# Designing a minibinder against SecB from Pediococcus

## The starting design and how it sat

We began with a helical minibinder of 69 residues, modelled against the protein-export chaperone SecB from Pediococcus. Every structure here was computed, and each effect on binding came from a calculated interface score rather than an experiment.

Target sequence: MKNESSFKFTNPKLVSFIFLVNDMFDDDGSANNQLSISSSLSDIEETKSHKKAMVKLTLSNKDKDGEFPVNVPFAIEVSMEAKFKWRKGVYDEDTEKSLLSVNAPSLLLGYIRPIAQLITAQSGYTVNVPFVDFTQES

Starting design: SDDEQYYDAIKQLIQWFIGVLEAYIQNGEDLDLPIQLLEKIANNPGFSEVFRKVAKIVLKILKAIRDSQ

Folding the sequences together gives this model.
């Protein structure tokens, strides 16, 4: 409670939304519809009494080249971001890093997961948003 | 079947809408994110016509609630 009350966030907003049904999809059992999740963090800004940063989380089935695979039932990209704000001196530097690299993306994933389930419901294919351990940087 | 997928998708939209209202009533969560999402759905031809129509109805309801605050 008290630690959470010091780490505040704005309500997340939707900053990218792509959903396209693949009318030509032929489910022969070979399709690789792999969802990936990535996060980004802005620079930390300081005011007199507070620090703040923007965190963005993106869910998509784009491949490593940034292209949607051809033989998938749909193309999807959903990005959400929020501002995170806390008082100076409440957390040490390692805690601030953990809050922004772990807790903030985890919170955003909680918003993205039900959105992804909803918008893919018409596809007839089960969509599994992967479990992500944000403590593991690749 | 197409009919089964169709009804299931509409059911999920209604269930999601109920969850949005519960979060609003119980936790005071604002409606801006759900409204944003519904606008993206309503204007995206990748969704079926009926799904978009239901999204538009739900969108009107959420906007009326937000604007009454």

The binder lay across a helix of the target and the strands beside it. From its first helix, Ala9 met the target's Ala121 and Gln122, while Leu13 and Trp16 rested against Leu118. Its second helix ran past the target's Leu14, Phe17, Ile115 and Ile119. In the loop that followed, Phe47 sat among the target's Phe17, Phe19, Ile119 and Gln122, with neighboring residues supplying hydrogen bonds.

A script chose the replacements. Each round was built on, and compared with, the best design up to that point, which I will call the working design.

## The loop after the second helix, and the flanking sites

The first round, F47Y, was predicted to be severely damaging. The binder's phenylalanine had nestled against the target's Phe17, Phe19, Ile119 and Gln122, whereas the tyrosine variant could not be placed reliably. Tyrosine adds only a hydroxyl, so perhaps this mostly oily site had little room for it.

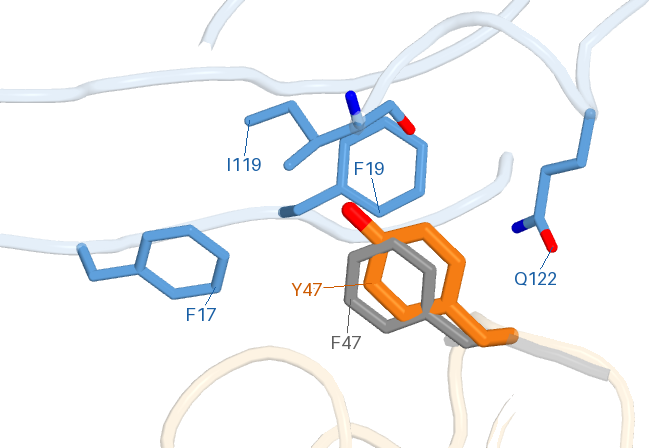
Close-up of F47Y laid onto the earlier design's pose near the target's Phe17, Phe19, Ile119 and Gln122, with the old side chain gray, the new one orange and target residues blue. Each close-up shows one of several predicted models, with close polar atoms joined by dashes; some don't hold up in repeat predictions, and the text doesn't count them.

Next came Q5D with N44E, a pair that underperformed badly in silico. The binder's Gln5 had touched the target's Gly124, and Asn44 had hydrogen-bonded to the backbone of Phe19. The variant had no dependable placement. Glutamate lacks asparagine's donor group, which might have mattered, but the two replacements could not be separated.

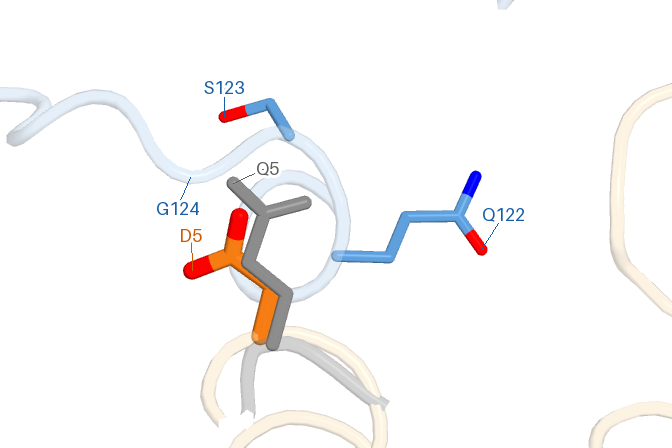
Close-up of Q5D laid onto the earlier design's pose, beside the target's Gln122, Ser123 and Gly124.

K40Y together with F47I was far inferior by the score. Both original side chains had leaned on the target's Phe17, and again the model settled on no convincing arrangement. Isoleucine is hydrophobic but cannot offer a flat ring, though the tyrosine at position 40 may equally have been responsible. The starting design remained the working design.

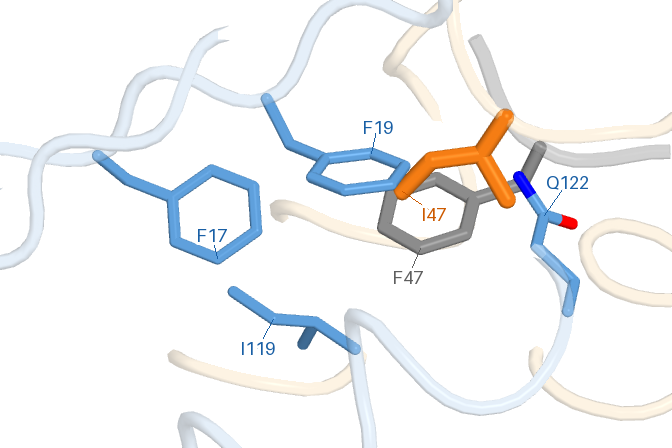
Close-up of F47I laid onto the earlier design's pose, among the target's Phe17, Phe19, Ile119 and Gln122.

Round four combined Q5K and K40E and was predicted to be advantageous. Where the binder's Gln5 had rested on Gly124, lysine only brushed the target from Ala121 to Gly124. Glu40 lay against Phe17 as Lys40 had, since both have a short hydrocarbon stretch able to meet a ring. These contacts did not explain the gain, and neither replacement could be credited alone. Both entered the working design.

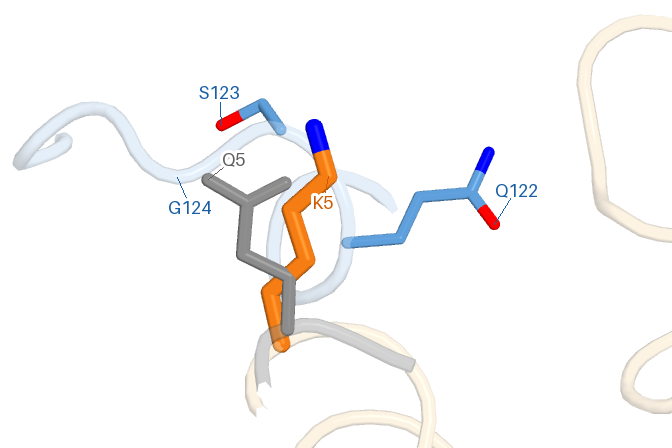
Close-up of Q5K beside the target's Gln122, Ser123 and Gly124.

## The middle of the second helix

With L37V, the design outperformed its parent in silico. The binder's leucine had reached the target's Leu14, Phe17 and Ile115, while valine kept only Ile115. A smaller hydrophobic side chain may have let the helix settle more comfortably, although the contacts did not establish that. Val37 was carried forward, joining Lys5 and Glu40.

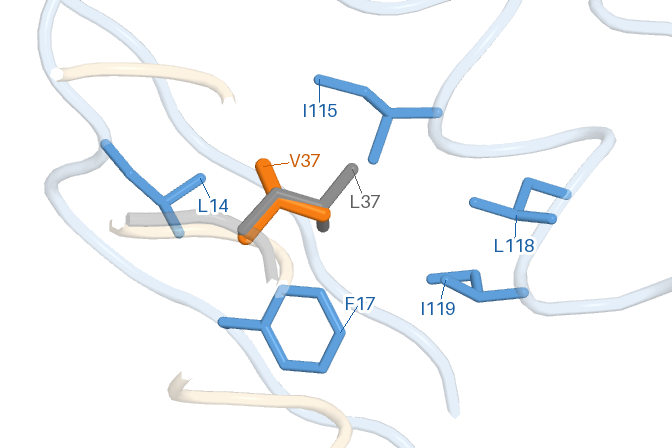
Close-up of L37V with the target's Leu14, Phe17, Ile115, Leu118 and Ile119.

## Around the target's Ala121 and Gln122

Pairing A9G with F47Y was expected to reduce affinity sharply. The binder's Ala9 had fitted against Ala121 and Gln122, but glycine merely grazed Ala121. Tyr47 hydrogen-bonded to the backbone of the target's Ile119, yet left Phe17, and the binder's Gly46 lost its bond to Gln122. New contacts elsewhere evidently did not compensate.

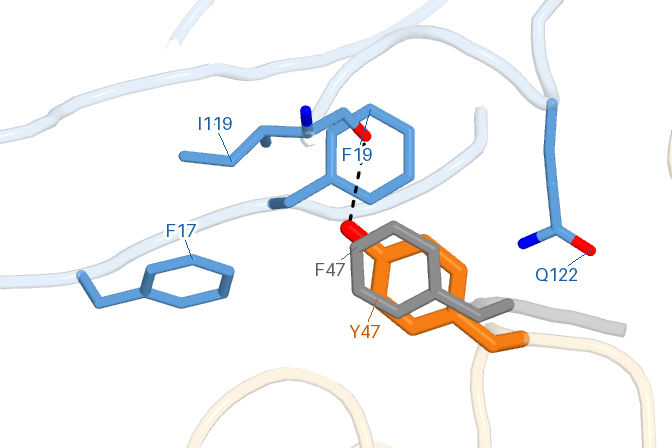
Close-up of F47Y among the target's Phe17, Phe19, Ile119 and Gln122.

On its own, A9G was predicted to be harmful, though less so than the pair. Without the methyl group, position 9 only skimmed the target helix, and the binder's Gly46 and Ser48 both lost their backbone hydrogen bonds to Gln122. Alanine probably served as a snug spacer, and it also favors a helix more than glycine does.

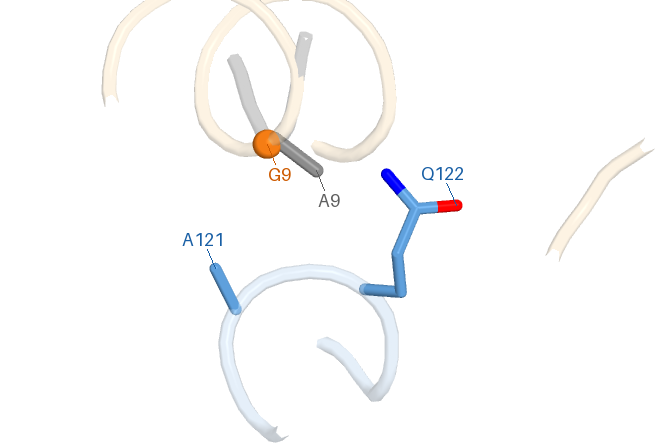
Close-up of A9G opposite the target's Ala121 and Gln122.

A9G combined with G46A was inferior by the score. Gly9 made only glancing contact with the target's Gln122. Ala46 touched Phe19 but lacked the bond to Gln122 that glycine had made, and the binder's Ser48 lost its bond too. The outcome resembled A9G alone, so it said little about Ala46.

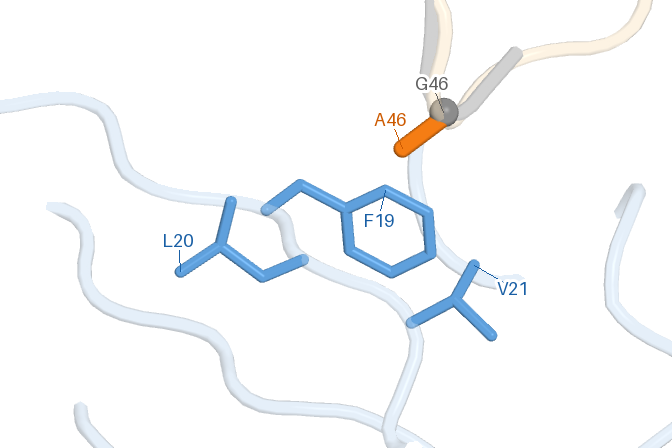
Close-up of G46A near the target's Phe19, Leu20 and Val21.

## The margins of the first helix, and the loop

The replacement D8E was predicted to be harmless, with no appreciable gain. Neither aspartate nor glutamate at this binder position engaged the target consistently, and the charge stayed the same. The working design kept Asp8.

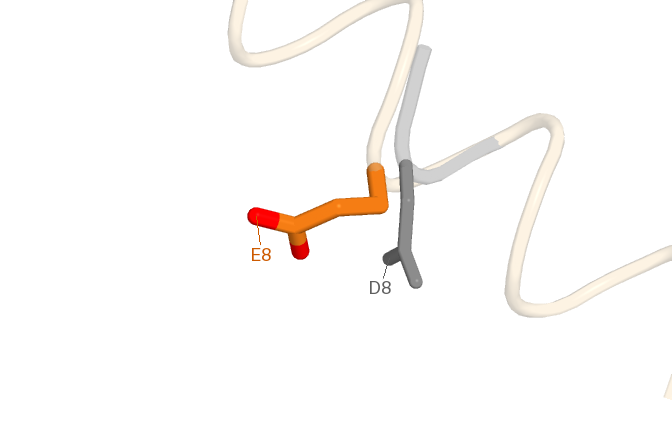
Close-up of D8E, with no target residue near enough to be drawn.

Round ten tried F47Y alone on the updated working design, and it underperformed by a wide margin in silico. Tyr47 reached the target's Gln122 and bonded to the backbone of Ile119, but gave up Phe17. The binder also lost Gly46's bond to Gln122 and Phe51's contact with Leu118. I would infer that accommodating the hydroxyl displaced the loop, costing more than the new bond returned.

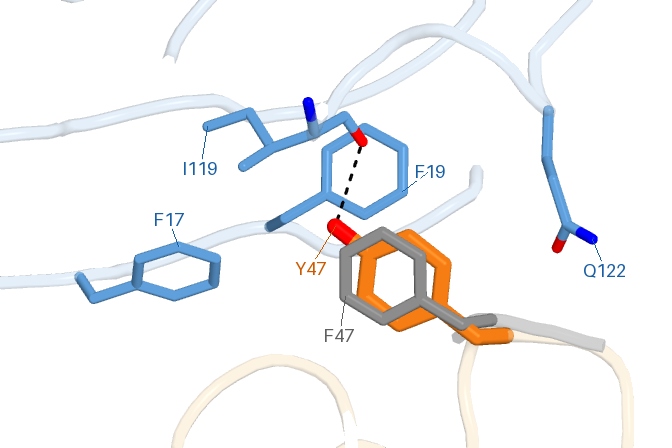
Close-up of F47Y with the target's Phe17, Phe19, Ile119 and Gln122.

V20S left the score essentially level. Neither valine nor serine at this binder position had lasting contact with the target, which probably explained the tolerance of a polar group. The binder's Glu29 gained a hydrogen bond to the target's Tyr111 without evident benefit, and Val20 stayed.

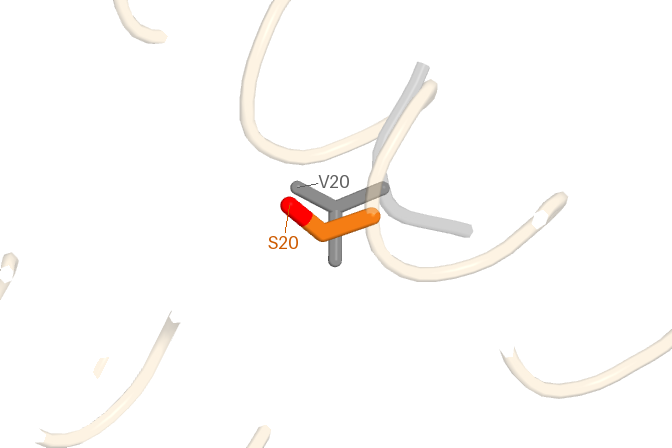
Close-up of V20S, with no target residue within drawing range.

Taken by itself, G46A was predicted to be tolerated, neither helping nor hurting. Alanine preserved glycine's backbone bond to the target's Gln122 and laid its methyl against Phe19 and Leu20. That pointed to Gly9 as the likely problem in their earlier pairing. The working design retained Gly46.

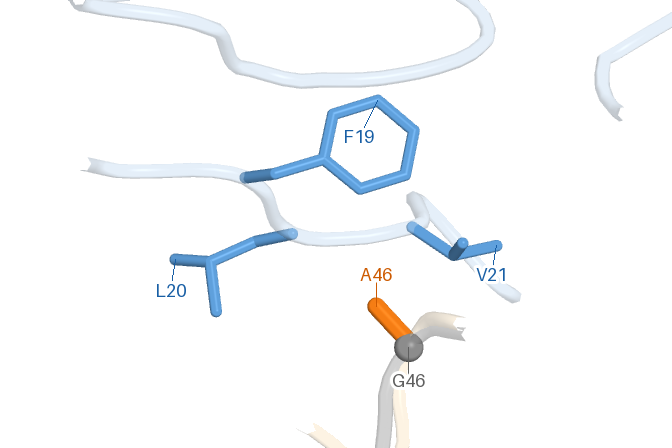
Close-up of G46A beside the target's Phe19, Leu20 and Val21.

## The hydrophobic surface from Phe17 to Leu118

W16F with E40V was far inferior by the score. The binder's Phe16 still met the target's Leu118, and Val40 still met Phe17, while Tyr6 slipped off Gln122. Such modest contact changes did not account for so large a drop. A smaller ring or the loss of glutamate might have contributed, but this pair could not tell us which.

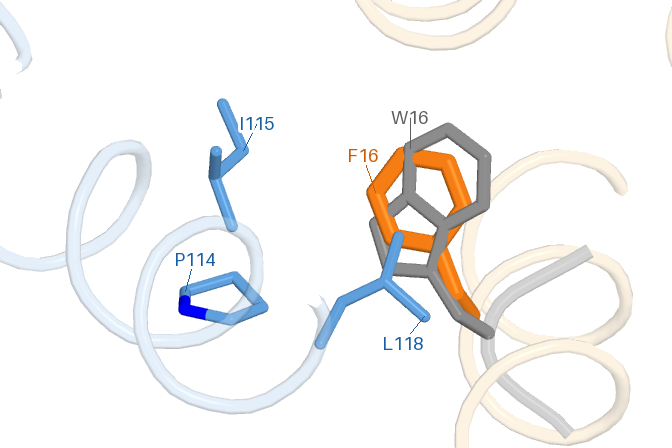
Close-up of W16F against the target's Pro114, Ile115 and Leu118.

When W16F was joined instead by I41F, the result was expected to reduce affinity. Phe16 stayed on the target's Leu118. The binder's Ile41 had touched Ile119, and phenylalanine spread further, onto Phe17, Ile115 and Leu118. Meanwhile the binder's Tyr6 and Ala9 lost their hold on the target helix. The added bulk may have levered the first helix away, though Phe16 could have shared the blame.

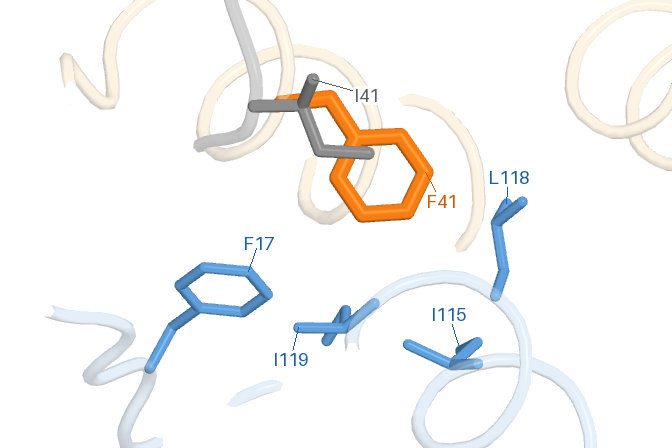
Close-up of I41F among the target's Phe17, Ile115, Leu118 and Ile119.

For F47W, the prediction was severe damage. Tryptophan retained the target's Phe17, Phe19 and Ile119, added Gln122, and hydrogen-bonded to the Ile119 backbone. Yet the binder's Gly46 again lost its bond to Gln122. As with tyrosine, a larger ring bearing a donor seemed to disturb a site that phenylalanine already filled well.

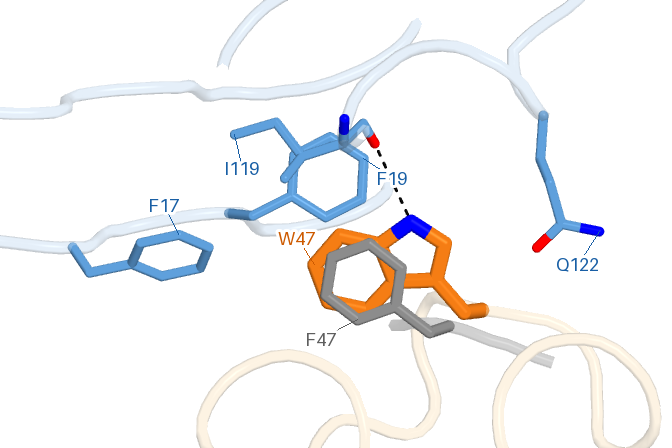
Close-up of F47W with the target's Phe17, Phe19, Ile119 and Gln122.

The combination of D32E and E40A underperformed in silico. Binder position 32 stayed clear of the target with either acid, and Ala40 touched Phe17 as glutamate had. Losing glutamate's length or charge was the more plausible cause, but it was not isolated, and the contacts offered no clear explanation.

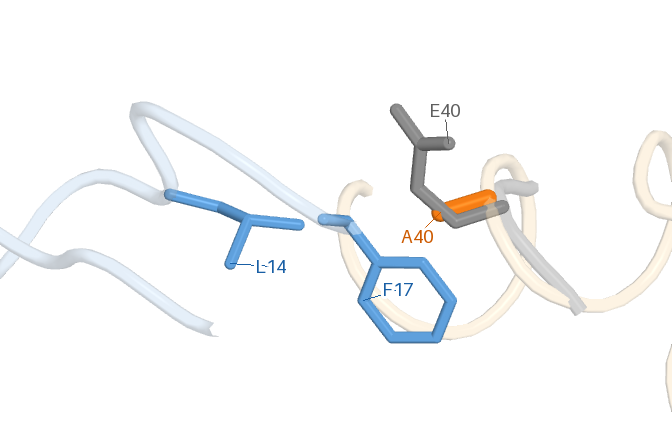
Close-up of E40A near the target's Leu14 and Phe17.

## The polar rim and the face of the first helix

Y6K with D30N was predicted to be harmless, leaving the design about where it stood. The binder's Tyr6 had lain against the target's Gln122, and lysine let go. Asn30 stayed beside Asn11 without aspartate's hydrogen bond. Those interactions appeared dispensable, unless gains such as the binder's Glu29 bonding to Tyr111 offset them. Neither replacement was kept.

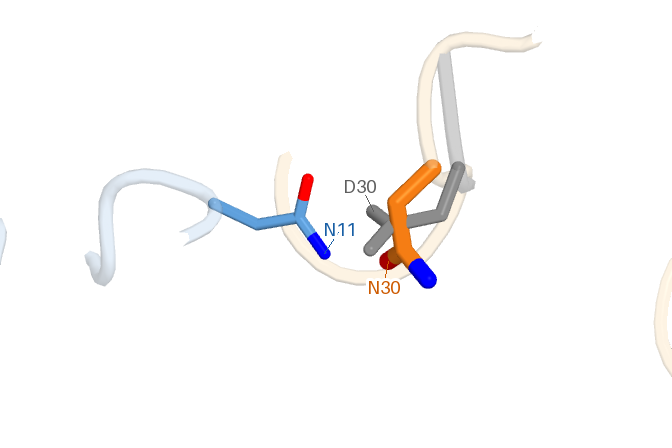
Close-up of D30N beside the target's Asn11.

N44V was inferior by the score. The binder's asparagine had hydrogen-bonded to the backbone of the target's Phe19, which valine's side chain cannot do. Valine gained hydrophobic contact with Phe17 and Phe19, but the binder's Gly46 lost its bond to Gln122. The amide probably helped hold the loop in position against the strand.

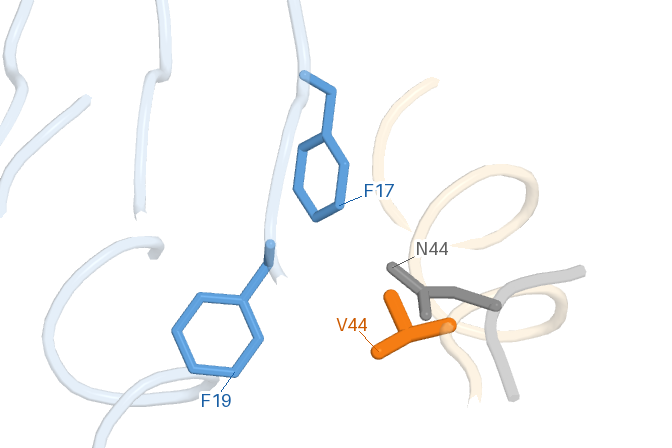
Close-up of N44V against the target's Phe17 and Phe19.

Together, Q12E and L13R were predicted to be highly damaging. The binder's Gln12 had only skirted the target helix, and glutamate drifted clear. Leu13 had sat firmly on the target's Leu118, whereas arginine scarcely reached it. The whole binder shifted, pulling Tyr6 and Ala9 off their partners. A charge in place of a hydrophobic contact was the likelier culprit, although it was never tested alone.

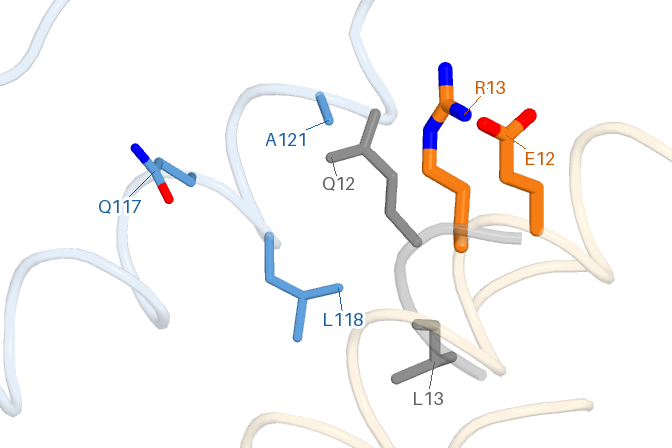
Close-up of L13R and Q12E opposite the target's Gln117, Leu118 and Ala121.

## The resulting interface

The best design overall came from round five and carried Q5K, L37V and K40E. It was far superior to the start by the score, and its interface was modelled with confidence.

Final design: SDDEKYYDAIKQLIQWFIGVLEAYIQNGEDLDLPIQVLEEIANNPGFSEVFRKVAKIVLKILKAIRDSQ

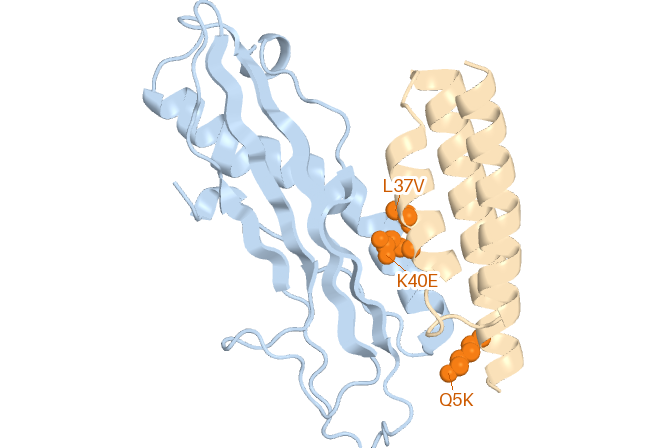
The whole final complex, with the target pale blue, the binder pale orange and the side chains that differ from the start as orange spheres.

## What this target wanted from a binder

The predictions favored a hydrophobic center of closely fitted side chains. The clearest preference was phenylalanine at binder position 47, against the target's Phe17, Phe19 and Ile119. They also favored alanine at position 9, facing Ala121 and Gln122, and valine over leucine at position 37, facing Ile115. The binder's Leu13 and Trp16 on Leu118, and Ile41 on Ile119, looked worth keeping, though their replacements came only in pairs. The binder's Leu33 and Phe51 completed this surface but were never varied.

Around that center, the models favored hydrogen bonds from the binder's Asn44 to the Phe19 backbone, and from the backbone at positions 46 and 48 to Gln122. An untested bond from the binder's Gln36 to the Leu14 backbone also persisted. Lys5 and Glu40 were favored as a pair, while binder positions 6, 8, 20, 30 and 46 accepted the replacements tried, with 6 and 30 changed together.

The predictions argued against tyrosine or tryptophan at 47, glycine at 9, valine at 44 and, less certainly, a charge at 13 or extra bulk at 41. Additional contacts repeatedly failed to raise predicted affinity when they came at the expense of the existing fit.